# Swap by swap through an antibody Fv against Pcc1

The target was transcription factor Pcc1 from the TACK group, or possibly one domain of it.

Target sequence: MNYGARIEINFIDDRYAKLVYASLSPDMNFKYETLAASIMLDGNRVICRIDSEDMSKLKGVLNSLLRLLKVISDLSVV

Starting Fv, with heavy (HC) and light (LC) chains each numbered sequentially: VH: EVQLQQSGAELVKPGASVKLSCTASGFDSDFYIMHWVKQRPEQGLEWIGRILDDPGDAKYDPKFQGKATITADTSSNSAYLQLSSLTSEDTAVYYCSRSEGDSVLAYWGQGTLVTVSA VL: DIQMTQSPSSLSASLGGKVTITCKASQDIDKWLAWYQHKPGKGPRLLIHYASTLQPGIPSRFSGSGSGRDYSFSISNLEPEDIATYYCLQYDSGYTFGGGTKLEIK

Modelled complex:
Amino acid sequence: MNYGARIEINFIDDRYAKLVYASLSPDMNFKYETLAASIMLDGNRVICRIDSEDMSKLKGVLNSLLRLLKVISDLSVV
Amino acid sequence: EVQLQQSGAELVKPGASVKLSCTASGFDSDFYIMHWVKQRPEQGLEWIGRILDDPGDAKYDPKFQGKATITADTSSNSAYLQLSSLTSEDTAVYYCSRSEGDSVLAYWGQGTLVTVSA
Amino acid sequence: DIQMTQSPSSLSASLGGKVTITCKASQDIDKWLAWYQHKPGKGPRLLIHYASTLQPGIPSRFSGSGSGRDYSFSISNLEPEDIATYYCLQYDSGYTFGGGTKLEIK
């Protein structure tokens, strides 16, 4: 009985997808007690999965992912 | 202990089809990419295609479109390679291989020999 | 389609020696390249990913380097267990193996 999220992000550019993957993977590959996050790269698609027994922890990881994506997006435009 | 166990050798006639299996055991995660790779006798490795752990969204090298069909069954931790309209060019050892995270094609099965003979 | 040219196709070396194998891609693959060891009767073994990152449990006498289109793989202090065929794999766009290098130890 777990809460889970699968986030698939499609990019127009394969090289940008690789940049995003490399930037996220240090924080999105872990297993700690009943909380886990994993990330894969498939061409132009970055896929994240988060699993938790605790909704608050799932929300926390998801919010961290979204904040990282915003930072990466802001740096890429500049 | 992690393992990819492949089905046994196949001896088949031209024009037939064959379905090979690859069953995973001992892995902690069900979040991966499963690949199939061909090696003809005394030749190198050729990538056939891959499938994700979820949905039937397989991708193939153009040389194998129409020849190969990759499927998966998450309930049995298995992936399958179906080869159709077999010819002598399909005689080869076929490997399954699994990518996890940064480790591309990191785990491999033992290989399955398919011999196509009249 | 990215083509991979691996050289040499075969090579012979002495125990304790050093060998270098190269792979050249038809276009820039930005270090998305891996190296594998393949022995008869077994599945291949991943040695190195992302051009130079050694897999856990692989001895440091194996090494990889390169960028752009040009990549190298070296084995130092050759041991009898190193008799195998070695392959590179590009995974920048699709997946393409090099033609392989058979290593013999004389």

All structures and binding effects here were computed, and none was measured.

## Round 1: HC phenylalanine 31 to tyrosine

HC Phe31, in CDR-H1, lay against target strand residues Ser38, Ile39, Met40, Ile47, Cys48 and Arg49. The tyrosine variant was predicted to be a far worse binder than the starting design, which remained the baseline. It could not be docked reliably, perhaps because this snug site had no room for the hydroxyl.

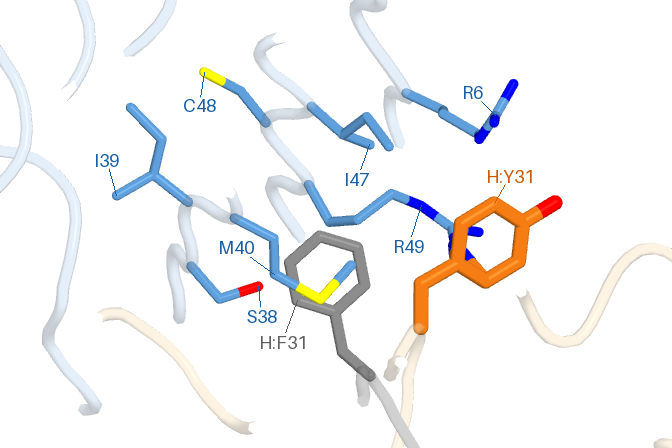
HC phenylalanine 31 to tyrosine, old side chain gray and new orange, with target Arg6, Ser38 to Met40 and Ile47 to Arg49 in blue. In every panel, a dashed line is a polar contact in that particular model; only those that persist from model to model count as bonds in the text.

## Round 2: LC aspartate 28 to lysine and aspartate 92 to tyrosine

LC Asp28 (CDR-L1) hydrogen-bonded through its backbone to target Arg15, while LC Asp92 (CDR-L3) formed salt bridges with target Arg15 and Lys18. Together the swaps neither helped nor hurt predicted binding and were dropped. LC Lys28 made no lasting contact, but LC Tyr92 kept a backbone bond to target Lys18 and rested against it. That packing may have offset the lost bridges.

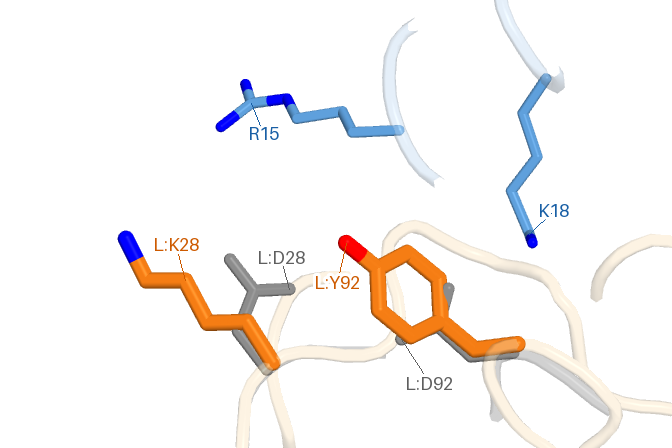
LC aspartate 92 to tyrosine and aspartate 28 to lysine, with target Arg15 and Lys18.

## Round 3: HC glycine 101 to valine and LC isoleucine 29 to aspartate

HC Gly101 (CDR-H3) grazed target Tyr21 and Ile39, and LC Ile29 (CDR-L1) grazed target Arg15. The pair reduced predicted binding and was discarded. No dependable complex emerged. A charge replacing the isoleucine might have unsettled CDR-L1, though neither swap was tested alone.

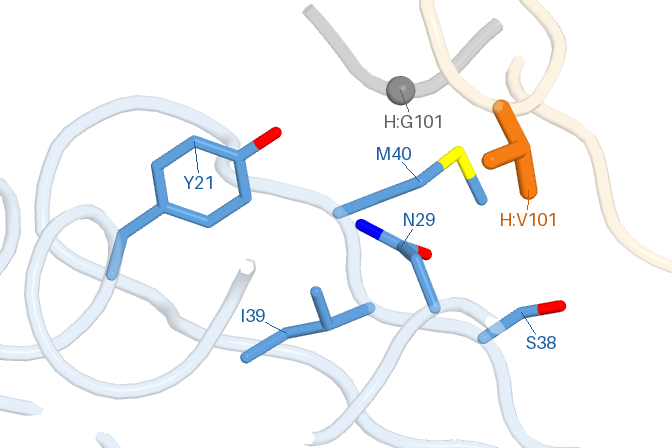
HC glycine 101 to valine, with target Tyr21, Asn29 and Ser38 to Met40.

## Round 4: HC phenylalanine 31 to asparagine and isoleucine 33 to leucine

In CDR-H1, HC Phe31 covered the target strands around Met40 and Ile47, and HC Ile33 touched target Met40. The double variant was a better predicted binder and became the baseline.

HC Asn31 hydrogen-bonded to the target's Ser38 side chain and Ser38 and Ile47 backbone, while still packing against Met40 and Arg49. HC Leu33 reached target Asp42 as well as Met40. HC Gly101 gained a backbone-to-backbone bond with target Leu41, and HC Asp102 lost a hydrogen bond to target Tyr21. Satisfying the strands' polar groups plausibly helped, but the credit belonged to the pair.

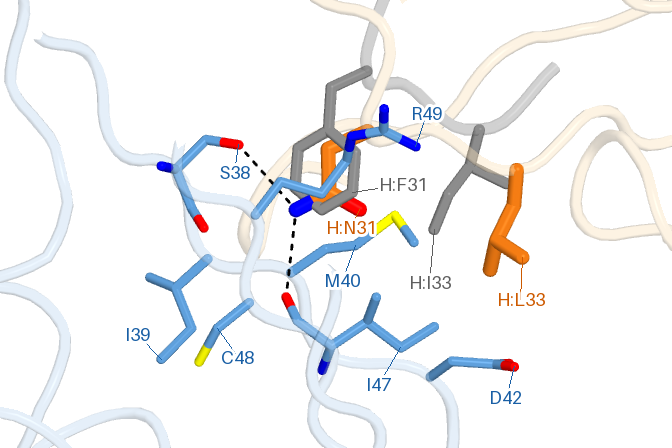
HC phenylalanine 31 to asparagine and isoleucine 33 to leucine, with target Ser38, Met40, Asp42, Ile47 and Arg49.

## Round 5: HC glycine 101 to isoleucine

HC Gly101 now paired with the backbone of target Leu41. Isoleucine neither helped nor hurt modelled binding, so glycine stayed. HC Ile101 preserved that bond and added packing and a backbone bond to target Tyr21, while HC Asp102 lost its own backbone bond to that tyrosine. It looked like an even trade.

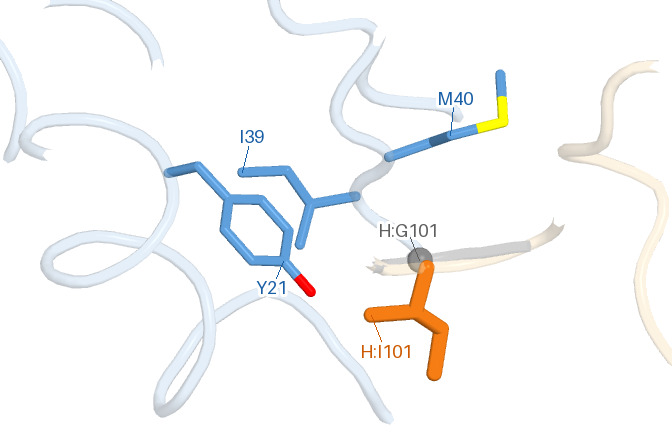
HC glycine 101 to isoleucine, with target Tyr21, Ile39 and Met40.

## Round 6: HC aspartate 53 to proline and aspartate 57 to tyrosine

In CDR-H2, HC Asp53 formed a salt bridge with target Arg6, and HC Asp57 with target Arg45. The swaps reduced computed binding and were not kept. The variant's placement was uncertain. Removing two acids facing arginines was a likely cost, and proline may also have strained the loop.

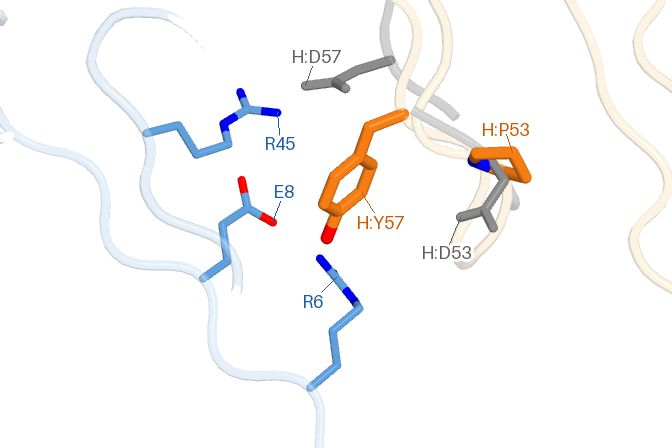
HC aspartate 57 to tyrosine and aspartate 53 to proline, with target Arg6, Glu8 and Arg45.

## Round 7: HC asparagine 31 to lysine and tyrosine 32 to arginine

HC Asn31 hydrogen-bonded to target Ser38 and Ile47, whereas HC Tyr32 only brushed target Met40. This variant was predicted to be a far worse binder than the baseline, which stood. No trustworthy binding mode appeared. The pair probably sacrificed the asparagine's bonds while bringing positive charge toward target Arg6 and Arg49.

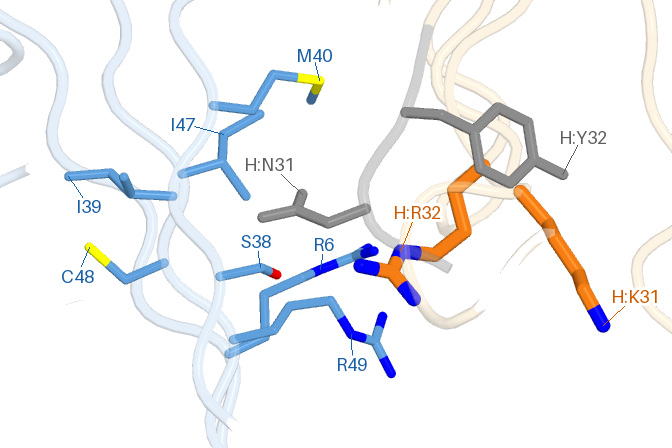
HC asparagine 31 to lysine and tyrosine 32 to arginine, overlaid on the earlier pose, with target Arg6, Ser38, Met40, Ile47 and Arg49.

## Round 8: HC leucine 52 to phenylalanine

HC Leu52 (CDR-H2) sat against target Ile47. Phenylalanine hurt predicted binding badly, and leucine was retained. The model gave no reliable contacts, but a rigid ring may have been too bulky for this spot among the target's arginines.

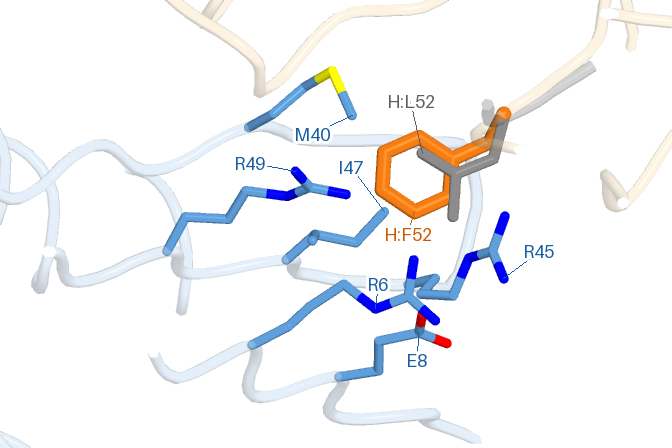
HC leucine 52 to phenylalanine, with target Arg6, Arg45, Ile47 and Arg49.

## Round 9: LC tryptophan 32 to methionine

LC Trp32 (CDR-L1) leaned on both Lys18 in the target's helix and Leu41 in its sheet. The swap reduced expected binding and was dropped. The complex was poorly defined. A slim, flexible methionine presumably could not span those residues as the broad indole had.

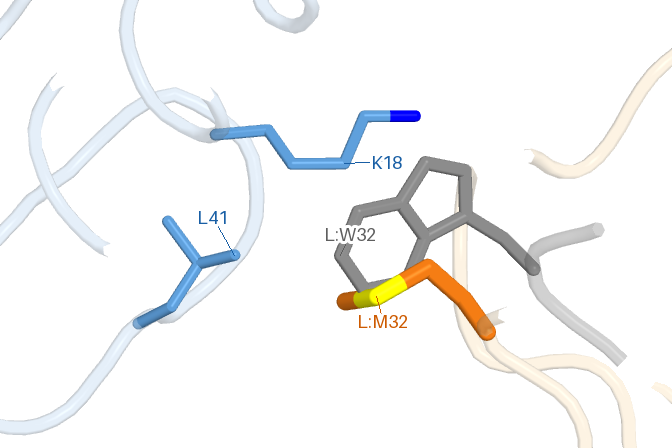
LC tryptophan 32 to methionine, with target Lys18 and Leu41.

## Round 10: HC arginine 50 to tyrosine and aspartate 54 to isoleucine

In CDR-H2, HC Arg50 bridged to target Asp42 but sat near the like charge of target Arg45, and HC Asp54 had no stable partner. The variant was predicted to bind about as well as the baseline, which was kept.

HC Tyr50 packed against and hydrogen-bonded to target Arg45, and HC Ile54 skimmed target Arg6 and Arg49. The salt bridge to target Arg49 passed from HC Asp30 to HC Asp53, and HC Leu52 left target Ile47. Gains and losses apparently cancelled.

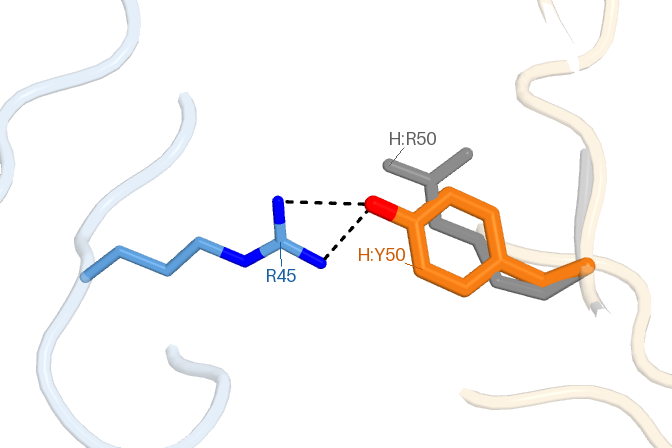
HC arginine 50 to tyrosine, the old binder overlaid on the new pose, with target Arg45.

## Round 11: HC valine 104 to isoleucine

HC Val104 (CDR-H3) made no persistent contact with the target. Isoleucine helped predicted binding greatly and joined the baseline. HC Ile104 made none either, and the bridge from HC Asp53 to target Arg6 disappeared, so the contacts did not explain the gain. Better internal support for the loop was one possibility.

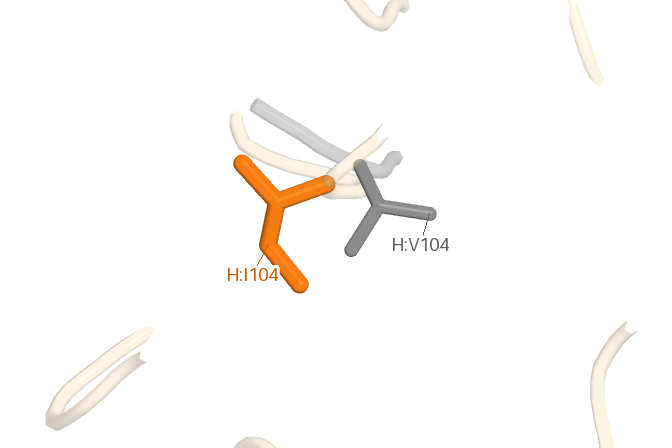
HC valine 104 to isoleucine, with no target residue close enough to draw.

## Round 12: HC serine 99 to aspartate

HC Ser99, at the base of CDR-H3, lightly touched target Met40. Aspartate sharply reduced modelled binding and was rejected. No convincing arrangement was found. Burying a charge near a hydrophobic methionine may have been the problem.

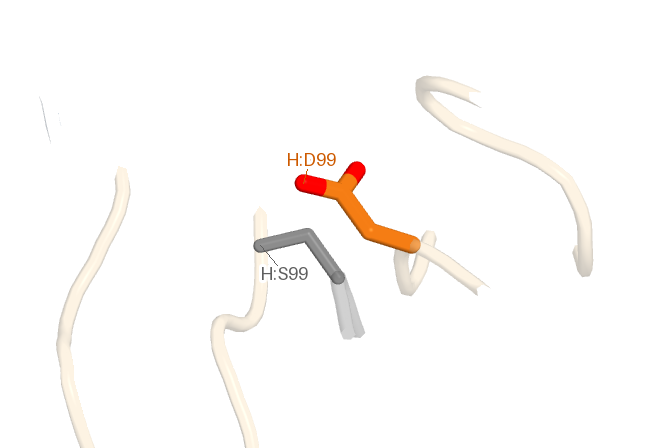
HC serine 99 to aspartate, with no target residue in drawing range.

## Round 13: HC alanine 106 to glutamate

HC Ala106 (CDR-H3) had no regular target partner. The glutamate variant was computed to be about as good a binder as the baseline and was not adopted. HC Glu106 also stayed off the target, which probably made its charge tolerable. A new bridge from HC Asp54 to target Arg49 brought no evident benefit.

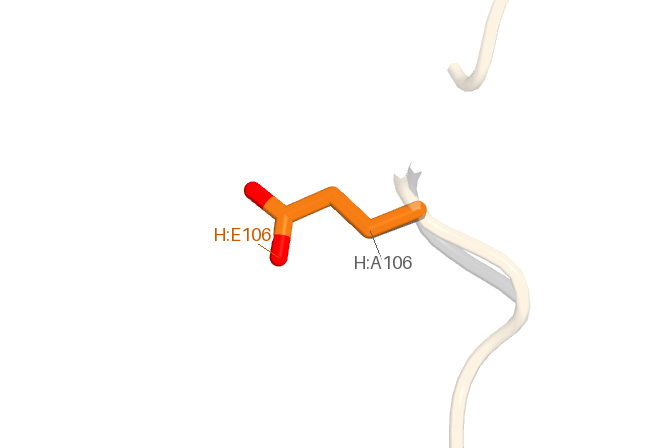
HC alanine 106 to glutamate, with no target residue near enough to show.

## Round 14: HC aspartate 54 to serine

In this baseline, HC Asp54 hydrogen-bonded through its backbone to target Arg6. Serine helped predicted binding and was carried forward. HC Ser54 held no steady contact, but HC Asp53 regained its salt bridge with target Arg6. Thinning out this loop's crowded acids may have let the neighbor settle into place.

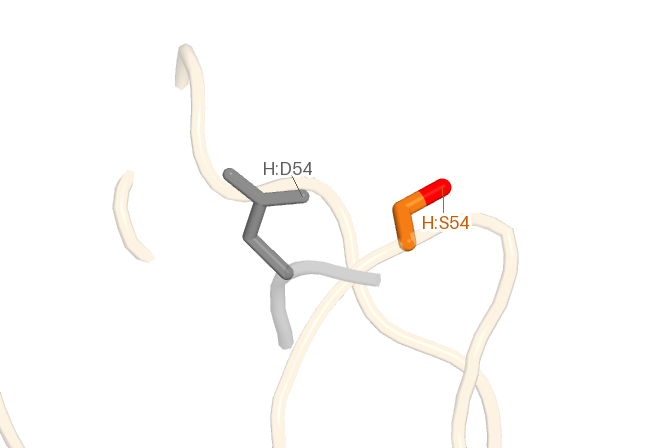
HC aspartate 54 to serine, the old binder overlaid on the new pose, with no target residue close enough to draw.

## Round 15: HC tyrosine 32 to histidine and LC serine 93 to glutamine

HC Tyr32 brushed target Met40, and LC Ser93 (CDR-L3) brushed target Asp14. The pair strongly reduced predicted binding, leaving the baseline unchanged. Both faint contacts survived, though HC Asp28 lost a backbone bond to target Lys31. That hinted at a shifted CDR-H1, but hardly explained so large a drop.

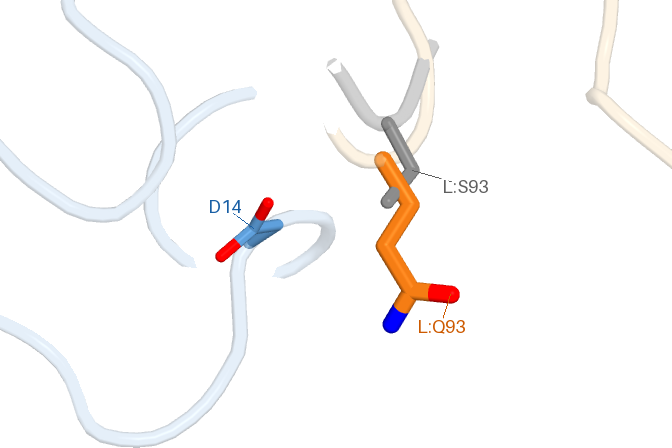
LC serine 93 to glutamine, with target Asp14.

## Round 16: HC glycine 101 to tyrosine

HC Gly101 still held its backbone bond with target Leu41. The tyrosine variant was a far worse predicted binder and was set aside. HC Tyr101 kept the bond and reached target Asn29, HC Ser103 gained a bond to the target's Leu41 backbone, and HC Asp102 lost its backbone bond to target Tyr21. Unlike isoleucine, tyrosine did not replace that lost contact, which may partly explain the difference.

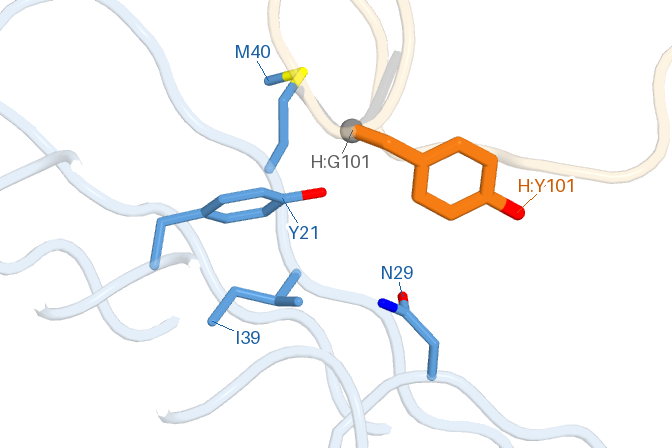
HC glycine 101 to tyrosine, with target Tyr21, Asn29, Ile39 and Met40.

## Round 17: HC aspartate 102 to serine

HC Asp102 (CDR-H3) rested on target Tyr21 and bonded to it through the backbone. Serine neither helped nor hurt computed binding, so aspartate stayed. HC Ser102 made the same contacts, suggesting that the charge mattered little.

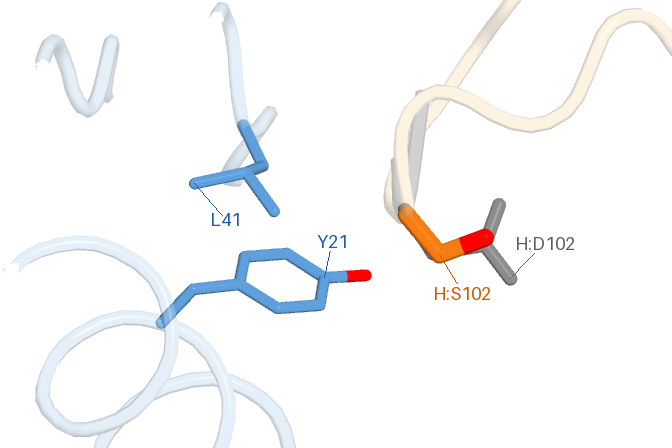
HC aspartate 102 to serine, with target Tyr21 and Leu41.

## Round 18: HC tyrosine 32 to phenylalanine and glycine 101 to alanine

HC Tyr32 had only glancing contact with target Met40, while HC Gly101 paired with target Leu41. The swaps greatly reduced predicted binding and were discarded. No reliable complex was obtained. Since an earlier baseline had tolerated isoleucine at HC 101, the missing tyrosine hydroxyl was a suspect, but its effect was not isolated.

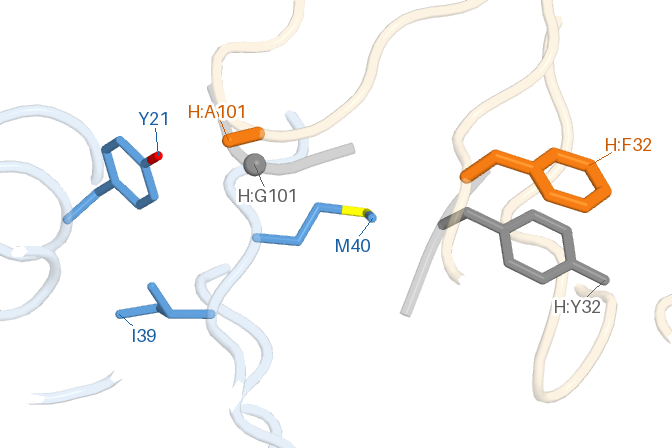
HC glycine 101 to alanine and tyrosine 32 to phenylalanine, with target Tyr21, Ile39 and Met40.

## The best design and what the predictions favor

The round 14 design was best overall and was predicted to bind far better than the start. Its swaps were all in the HC: phenylalanine 31 to asparagine, isoleucine 33 to leucine, aspartate 54 to serine and valine 104 to isoleucine.

Final sequence: VH: EVQLQQSGAELVKPGASVKLSCTASGFDSDNYLMHWVKQRPEQGLEWIGRILDSPGDAKYDPKFQGKATITADTSSNSAYLQLSSLTSEDTAVYYCSRSEGDSILAYWGQGTLVTVSA VL: DIQMTQSPSSLSASLGGKVTITCKASQDIDKWLAWYQHKPGKGPRLLIHYASTLQPGIPSRFSGSGSGRDYSFSISNLEPEDIATYYCLQYDSGYTFGGGTKLEIK

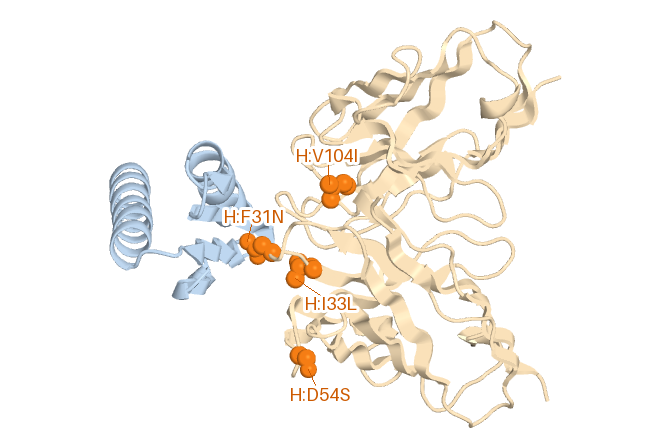
The whole final complex, target pale blue and binder pale orange, with side chains changed from the start as orange spheres.

Against the target's strands, the predictions favor compact side chains: polar HC Asn31 bonding to target Ser38 and Ile47, together with aliphatic HC Leu33 on target Met40 and HC Leu52 on target Ile47. They also favor the broad ring of LC Trp32 across target Lys18 and Leu41, and a CDR-H3 whose backbone at HC 101 and 102 meets target Leu41 and Tyr21. HC Ile104 and Ser54 are preferred despite lacking steady target contacts.

Around that core, the modelled interface sets acids against bases, with HC Asp28, Asp30, Asp53 and Asp57 facing target Lys31, Arg49, Arg6 and Arg45, respectively. The charges at LC 92 and HC 102 look replaceable.

The predictions argue against tyrosine at HC 31 or 101, phenylalanine at HC 52, aspartate at HC 99, methionine at LC 32, paired positive charges in CDR-H1, and losing HC Asp53 and Asp57 together. HC Tyr32 is safest left alone, since every variant that changed it fared far worse, although each also carried a second swap.